A valine on a helix, flanked by a glutamate and a leucine and lying beside a strand, marks this site on a DUF3800 domain-containing protein from Roseobacteraceae. The binder is a nanobody, numbered sequentially along its chain. All structures and binding outcomes here are computed by a predictive model rather than measured.

Target sequence: MAGLNKRVLIFIDESGTAGEPDFMLGSVTVAARHASVAESILSNFREKNAGELHANKMEGVVARRLLQQFHGATKDRGLIFLNKASAHHHGTAAQIYAAAVIEIVKVAIRRYAKQHRIPKIGNIELILDRNDTNKSEECVLCLAAAQRDDKLFQAVEHIACVDSTAARFLQVADLVAYSRRWQERGEINGKQLESECGIKLL

Starting nanobody: QVQLAESGGGLVQPGGSLRLSCSASGGNLRPAIMGWYRQAPGKQRELVASIILFFNGGTNYADSVKGRFTISRDNVEKRVYLEMNNLKPEDTAVYYCNAKVAFDDYWGQGTQVTVSS

Backbone model:
Amino acid sequence: MAGLNKRVLIFIDESGTAGEPDFMLGSVTVAARHASVAESILSNFREKNAGELHANKMEGVVARRLLQQFHGATKDRGLIFLNKASAHHHGTAAQIYAAAVIEIVKVAIRRYAKQHRIPKIGNIELILDRNDTNKSEECVLCLAAAQRDDKLFQAVEHIACVDSTAARFLQVADLVAYSRRWQERGEINGKQLESECGIKLL
Amino acid sequence: QVQLAESGGGLVQPGGSLRLSCSASGGNLRPAIMGWYRQAPGKQRELVASIILFFNGGTNYADSVKGRFTISRDNVEKRVYLEMNNLKPEDTAVYYCNAKVAFDDYWGQGTQVTVSS
Repeated sequence: MAGLNKRVLIFIDESGTAGEPDFMLGSVTVAARHASVAESILSNFREKNAGELHANKMEGVVARRLLQQFHGATKDRGLIFLNKASAHHHGTAAQIYAAAVIEIVKVAIRRYAKQHRIPKIGNIELILDRNDTNKSEECVLCLAAAQRDDKLFQAVEHIACVDSTAARFLQVADLVAYSRRWQERGEINGKQLESECGIKLL
Repeated sequence: QVQLAESGGGLVQPGGSLRLSCSASGGNLRPAIMGWYRQAPGKQRELVASIILFFNGGTNYADSVKGRFTISRDNVEKRVYLEMNNLKPEDTAVYYCNAKVAFDDYWGQGTQVTVSS
């Protein structure tokens, strides 16, 4: 197995609830060798913004500024920020959530491979914000099936569900997920999310 | 193909304790969920307890065994245990280990637990 310097980390959080129309995912992809420096940068922004980094507990302008500043400060390290809106889907909440996770991860893999000129990525650690849906056996089985059977998702070697307060990158993923709501509402904070915050809207 | 080996069944007096063990071997397949089911004579097989091995996940118990039975795991050896305390005659059944590899179910041959005086 590749060491820490070759492992890729993907952090995913949701906005809204799987099965509801406003459900979407935000993700942050970072090479493990850059994670400590990127986390230190993020910690400095947390100290200056006081309190926990949750979009629904922050003023929108503060959240936008943090996303923009973090993108700028980590630009040289090739972090990938994705937002995936969920279209209407048939199935259980577990199936909808798992499908969305699988798809955003596959996009992250393809973009990371292209951006870093790596033909094959095989050492991905996927970190999900713990929620009621990913606690279910059905969600677990959906993700396990993809890990076994999907040609790209097989690159995911380890999946963890953690509390967002324990993982700073999950807090960024939360903001990435929420940021599309600004765009959908026509808010100033939703302008130029890709060019200024690096967030690819899927 | 995953193969399951069960041990620990037997005859015990009411109020007694037993510990069942199940190990999974074979293949490169990783069980996502392991657990125990039981089938008493004349009854349908029912879930006793399960544990999600994926995600450091949680446990699930049938209402009839809550507080008396505990499922646990040893991730190093791909093994799960069922600690059965305060056993009752109603717990008499063949106990089957189950492993789910994605949506595929694998079953052990079963081990008899008999609770009688």

That valine is target V140, which the nanobody covers with I52, F54 and F55 of its CDR2 loop. Each candidate is made from the best design so far and compared with it. Mutations are always in the binder.

What does F55->D do to CDR2, where the phenylalanine rests against target V140, I159 and C161?

Prediction: The loss is large, and the model finds no convincing placement for the nanobody. A charged carboxylate is probably costly to bury among these nonpolar side chains.

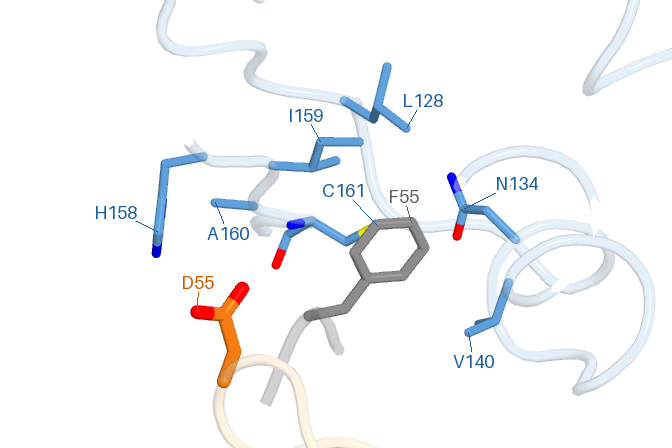
F55->D is overlaid on the earlier pose, with the old side chain gray, the new one orange and target residues, including V140, I159 and C161, blue. In every panel, a dashed line is a polar contact in that particular model; the text counts only contacts that most of the models share.

How does A32->I/I33->L fare in CDR1, where A32 grazes target V140, L141 and A144, and I33 presses on target E137 and L141?

Prediction: The pair is predicted to be very harmful, leaving no reliable pose. Either added bulk or altered branching could be responsible.

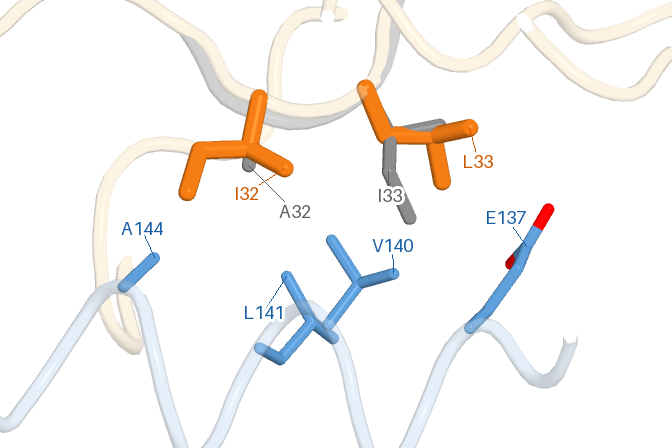
A32->I/I33->L is laid onto the earlier pose near target E137, V140, L141 and A144.

What follows from F54->H, which changes the CDR2 ring lying against target V140 and A144?

Prediction: The modelled interface deteriorates. Histidine only skims those two residues, suggesting that a smaller, more polar ring covers this nonpolar stretch less well.

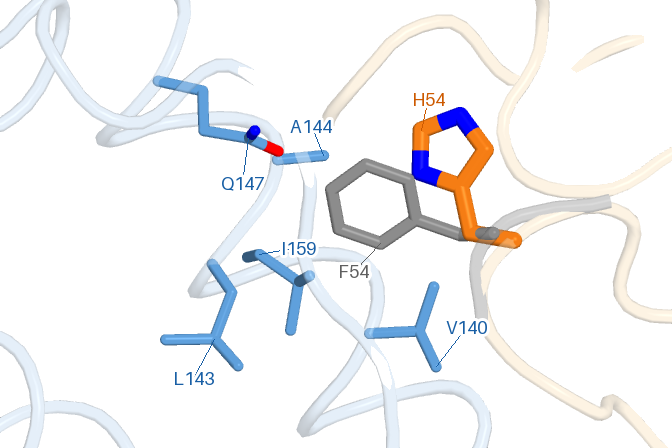
F54->H is shown with target V140, L143, A144 and Q147.

What about F55->W/A102->L, enlarging both the ring on target V140, I159 and C161 and the CDR3 alanine on target A145?

Prediction: This candidate is far less likely to bind, by the model, and has no dependable pose. Crowding is plausible, but neither mutation can be singled out.

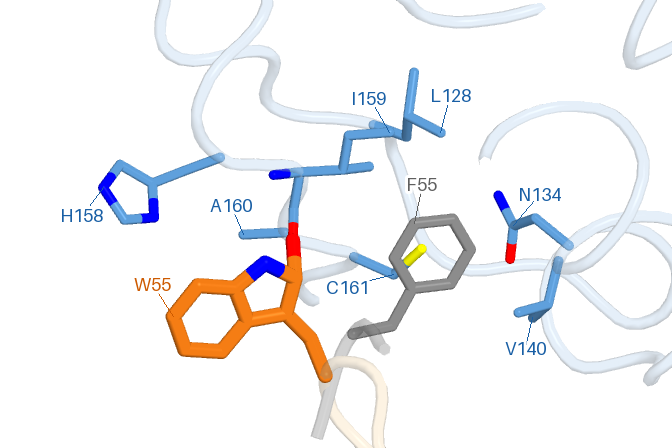
F55->W appears beside target V140, I159 and C161.

CDR2's S50 hydrogen-bonds to target E137, while F54 covers target V140 and A144. What is the effect of S50->W/F54->G?

Prediction: The predicted effect is strongly negative, and the nanobody's position becomes uncertain. Tryptophan replaces a small hydroxyl with a bulky ring, and glycine removes a packing side chain, so either could be at fault.

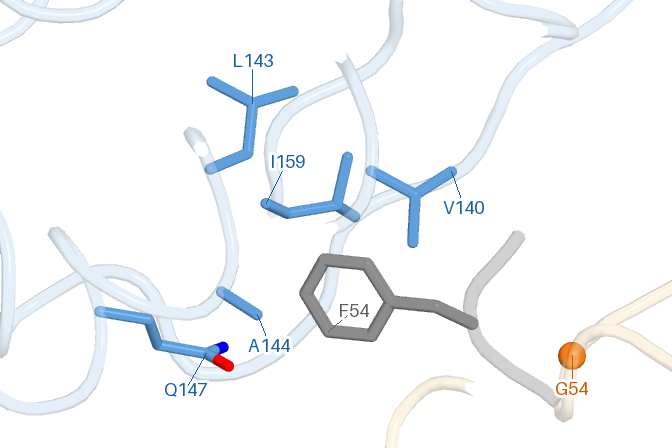
F54->G is superimposed on the earlier pose near target V140 and A144.

What does I33->L do alone, at the CDR1 contact with target E137 and L141?

Prediction: It brings a large predicted loss and no credible pose, so it could account for the earlier CDR1 result by itself. The two residues are the same size, which suggests that isoleucine's branching close to the backbone matters here.

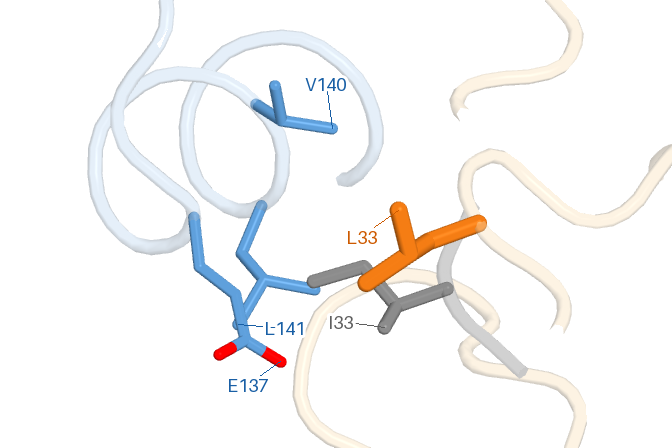
I33->L is drawn with target E137, V140 and L141.

How does F55->V compare with the ring that meets target V140, I159 and C161?

Prediction: The modelled interface deteriorates sharply, with no trustworthy arrangement left. Valine is nonpolar but may be too short to span the gap between the target's helix and strand.

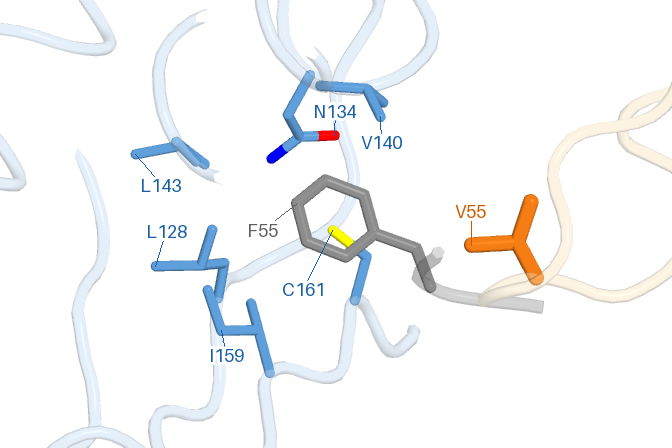
F55->V is set onto the earlier pose beside target V140, I159 and C161.

And F55->L, replacing the same ring on target V140, I159 and C161?

Prediction: It is predicted to be harmful, though less so than valine. Leucine keeps all three contacts, so these alone do not explain the loss; its shape may fit less closely.

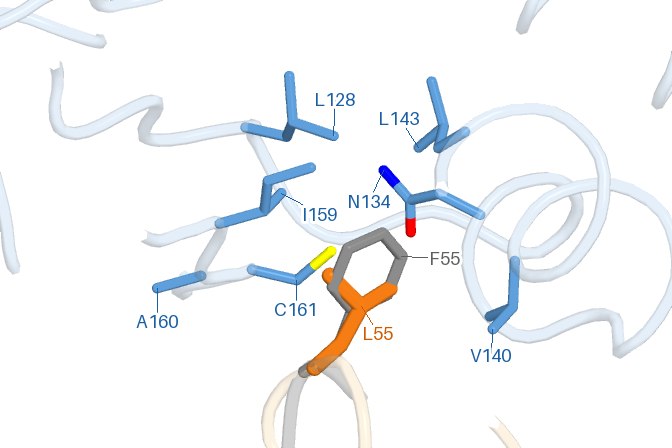
F55->L is shown among target V140, L143, I159 and C161.

What happens with S50->G/D104->Y, given that S50 hydrogen-bonds to target E137 and CDR3's D104 forms a salt bridge with target R148?

Prediction: Binding becomes less likely, by the model, and the nanobody sits differently. G50 makes no consistent contact, and Y104 only brushes target R130. Losing either polar link might allow the shift.

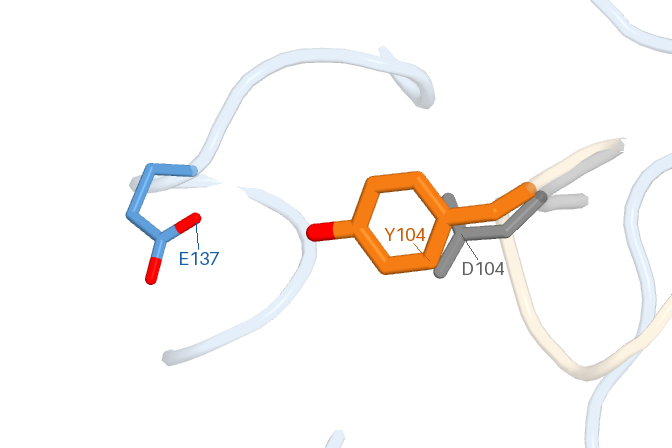
D104->Y appears near target E137, with the old binder laid onto the new pose.

What comes of R30->N/A102->P, where CDR1's R30 has no lasting target contact and CDR3's A102 leans on target A145?

Prediction: The modelled interface improves, and both mutations are carried forward in the new best design so far. N30 still has no regular partner, while P102 meets target A144, A145 and R148. Binder I33 gains contact with target V140, and binder N56 hydrogen-bonds to the backbone of target C161. In exchange, binder I52 loses its packing against target E137, as do binder K100 and F103 against target L141. Proline may stiffen the loop while adding nonpolar surface, but its share of the gain is not isolated.

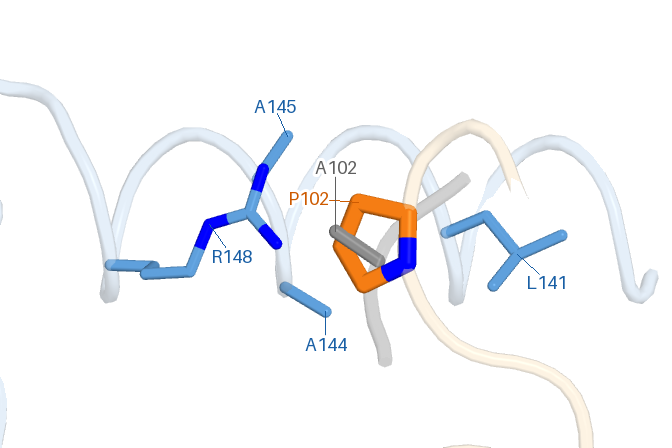
A102->P is pictured with target L141, A144, A145 and R148.

Does V101->T matter, at a CDR3 position that only grazes target L141?

Prediction: The predicted effect is negative. T101 keeps the faint contact, but binder P102 loses target R148, and binder F103 trades target A145 for R148. The added hydroxyl may act indirectly by rearranging the loop.

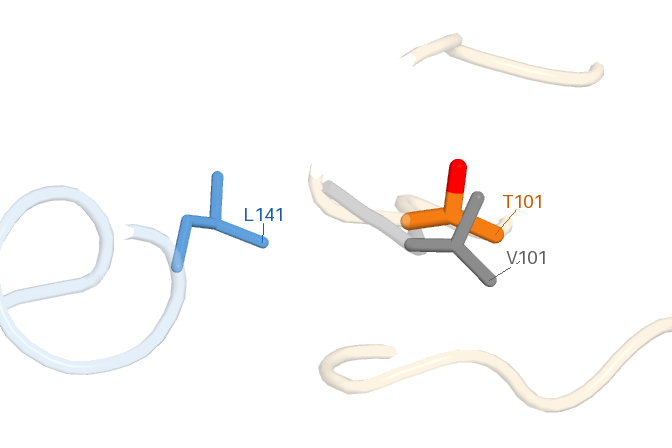
V101->T is shown next to target L141.

What does F55->I do in the updated design, where the ring still touches target V140, I159 and C161?

Prediction: It is predicted to be harmless, with about the same result, and F55 stays. Isoleucine holds target I159 and C161 but loses V140. The contacts do not explain why it is better tolerated than leucine, which was tried on the starting design.

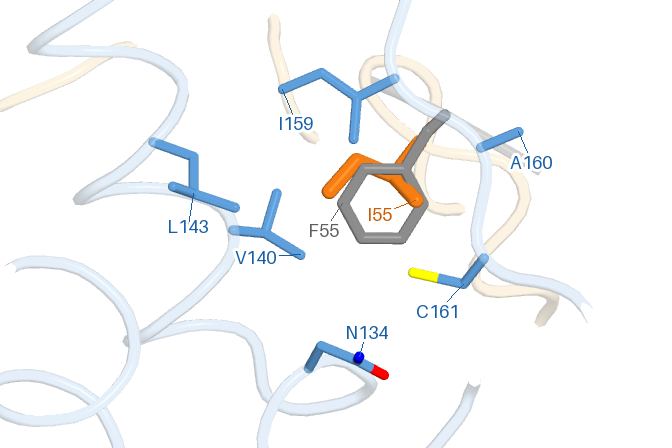
F55->I is drawn alongside target V140, I159 and C161.

How about F55->M, swapping the ring on target V140, I159 and C161 for an unbranched chain?

Prediction: This is a predicted gain, and M55 joins N30 and P102 in the best design so far. Methionine lies against target V140 and I159, though no longer C161. Its long, flexible, nonpolar chain may settle between helix and strand more comfortably than a ring or a branched chain.

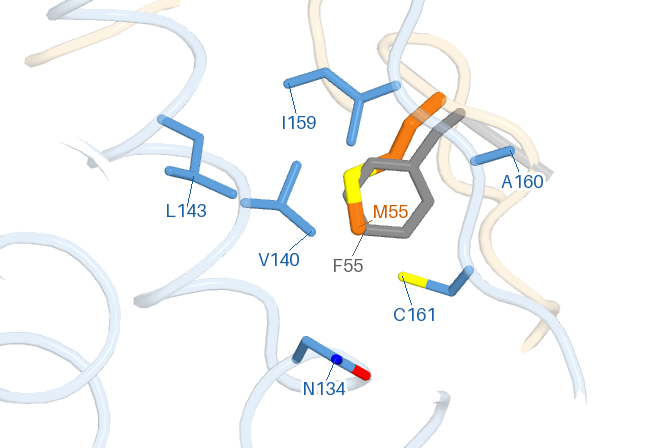
F55->M is seen with target V140, L143, I159 and C161.

CDR2's N56 pairs its backbone with that of target I159, rests on target A160 and hydrogen-bonds to the backbone of target C161. What does N56->V change?

Prediction: The nanobody is much less likely to bind, by the model. V56 merely skims target R130 and C161, while binder F54 loses target L143 and binder M55 loses target I159. Valine's side chain cannot hydrogen-bond, and its branching may also distort the loop that meets the strand.

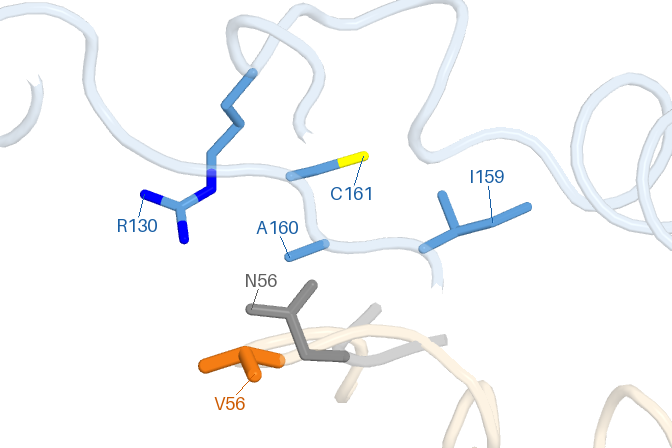
N56->V is displayed with target R130, I159, A160 and C161.

What if V101->F puts a ring where valine lightly touches target L141?

Prediction: The mutation is predicted to be harmful. F101 touches target L141 just as lightly, and binder P102 again loses target R148. Since both polar and bulky replacements do this, valine probably helps shape CDR3.

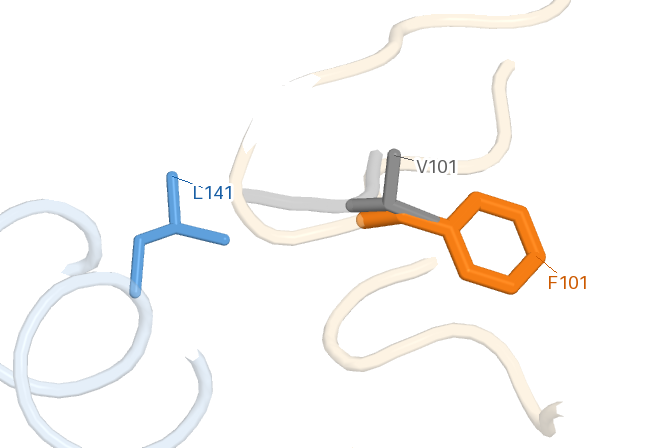
V101->F appears beside target L141.

What is the effect of K100->M, where the CDR3 lysine makes only glancing contact with target E137 and L141?

Prediction: A large predicted loss follows, and the model cannot place the nanobody with confidence. Such faint contacts do not explain it, though lysine's positive charge may complement target E137 or support the loop.

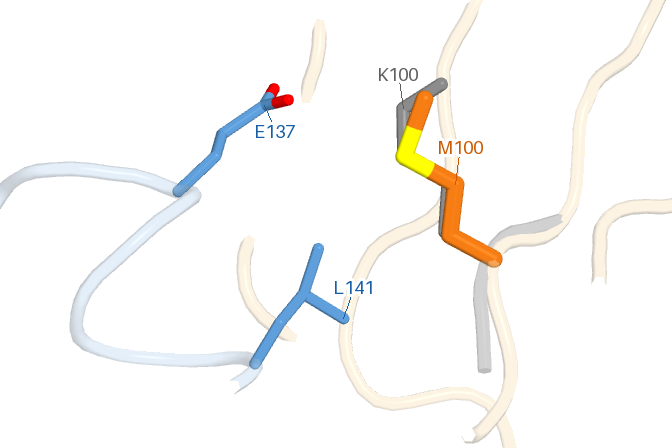
K100->M is overlaid on the earlier pose near target E137 and L141.

Which design comes out best overall?

It carries R30->N/F55->M/A102->P. By the model, it is far more likely to bind than the starting nanobody, although confidence in its predicted interface is only moderate.

Final nanobody: QVQLAESGGGLVQPGGSLRLSCSASGGNLNPAIMGWYRQAPGKQRELVASIILFMNGGTNYADSVKGRFTISRDNVEKRVYLEMNNLKPEDTAVYYCNAKVPFDDYWGQGTQVTVSS

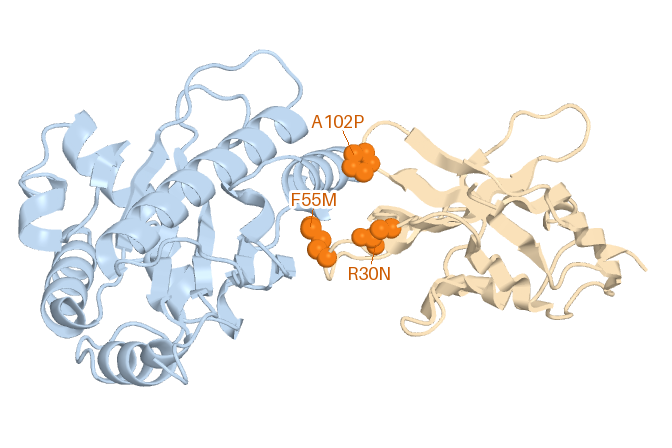
The whole final complex shows the target in pale blue and the binder in pale orange, with the side chains changed from the start as orange spheres.

What does this target want from a binder?

The predictions favor nonpolar cover for target V140, supplied by binder I33, I52, F54 and M55. Shape appears to count alongside polarity: position 33 prefers isoleucine to leucine, and position 54 prefers phenylalanine to histidine. At position 55, methionine does best and isoleucine is tolerated, whereas leucine, and especially valine and aspartate, bring predicted losses in the starting design.

Around that core, the predictions favor binder N56 hydrogen-bonding to the target strand at I159 and C161. The best design also keeps binder S50 bonded to target E137 and sets binder P102 and F103 against the helix around target A145, although positions 50 and 102 are changed only in pairs and 103 is never varied. Binder K100 and V101 are best kept too: they hardly touch the target, yet replacing the lysine with methionine, or making the valine polar or bulky, is predicted to be harmful.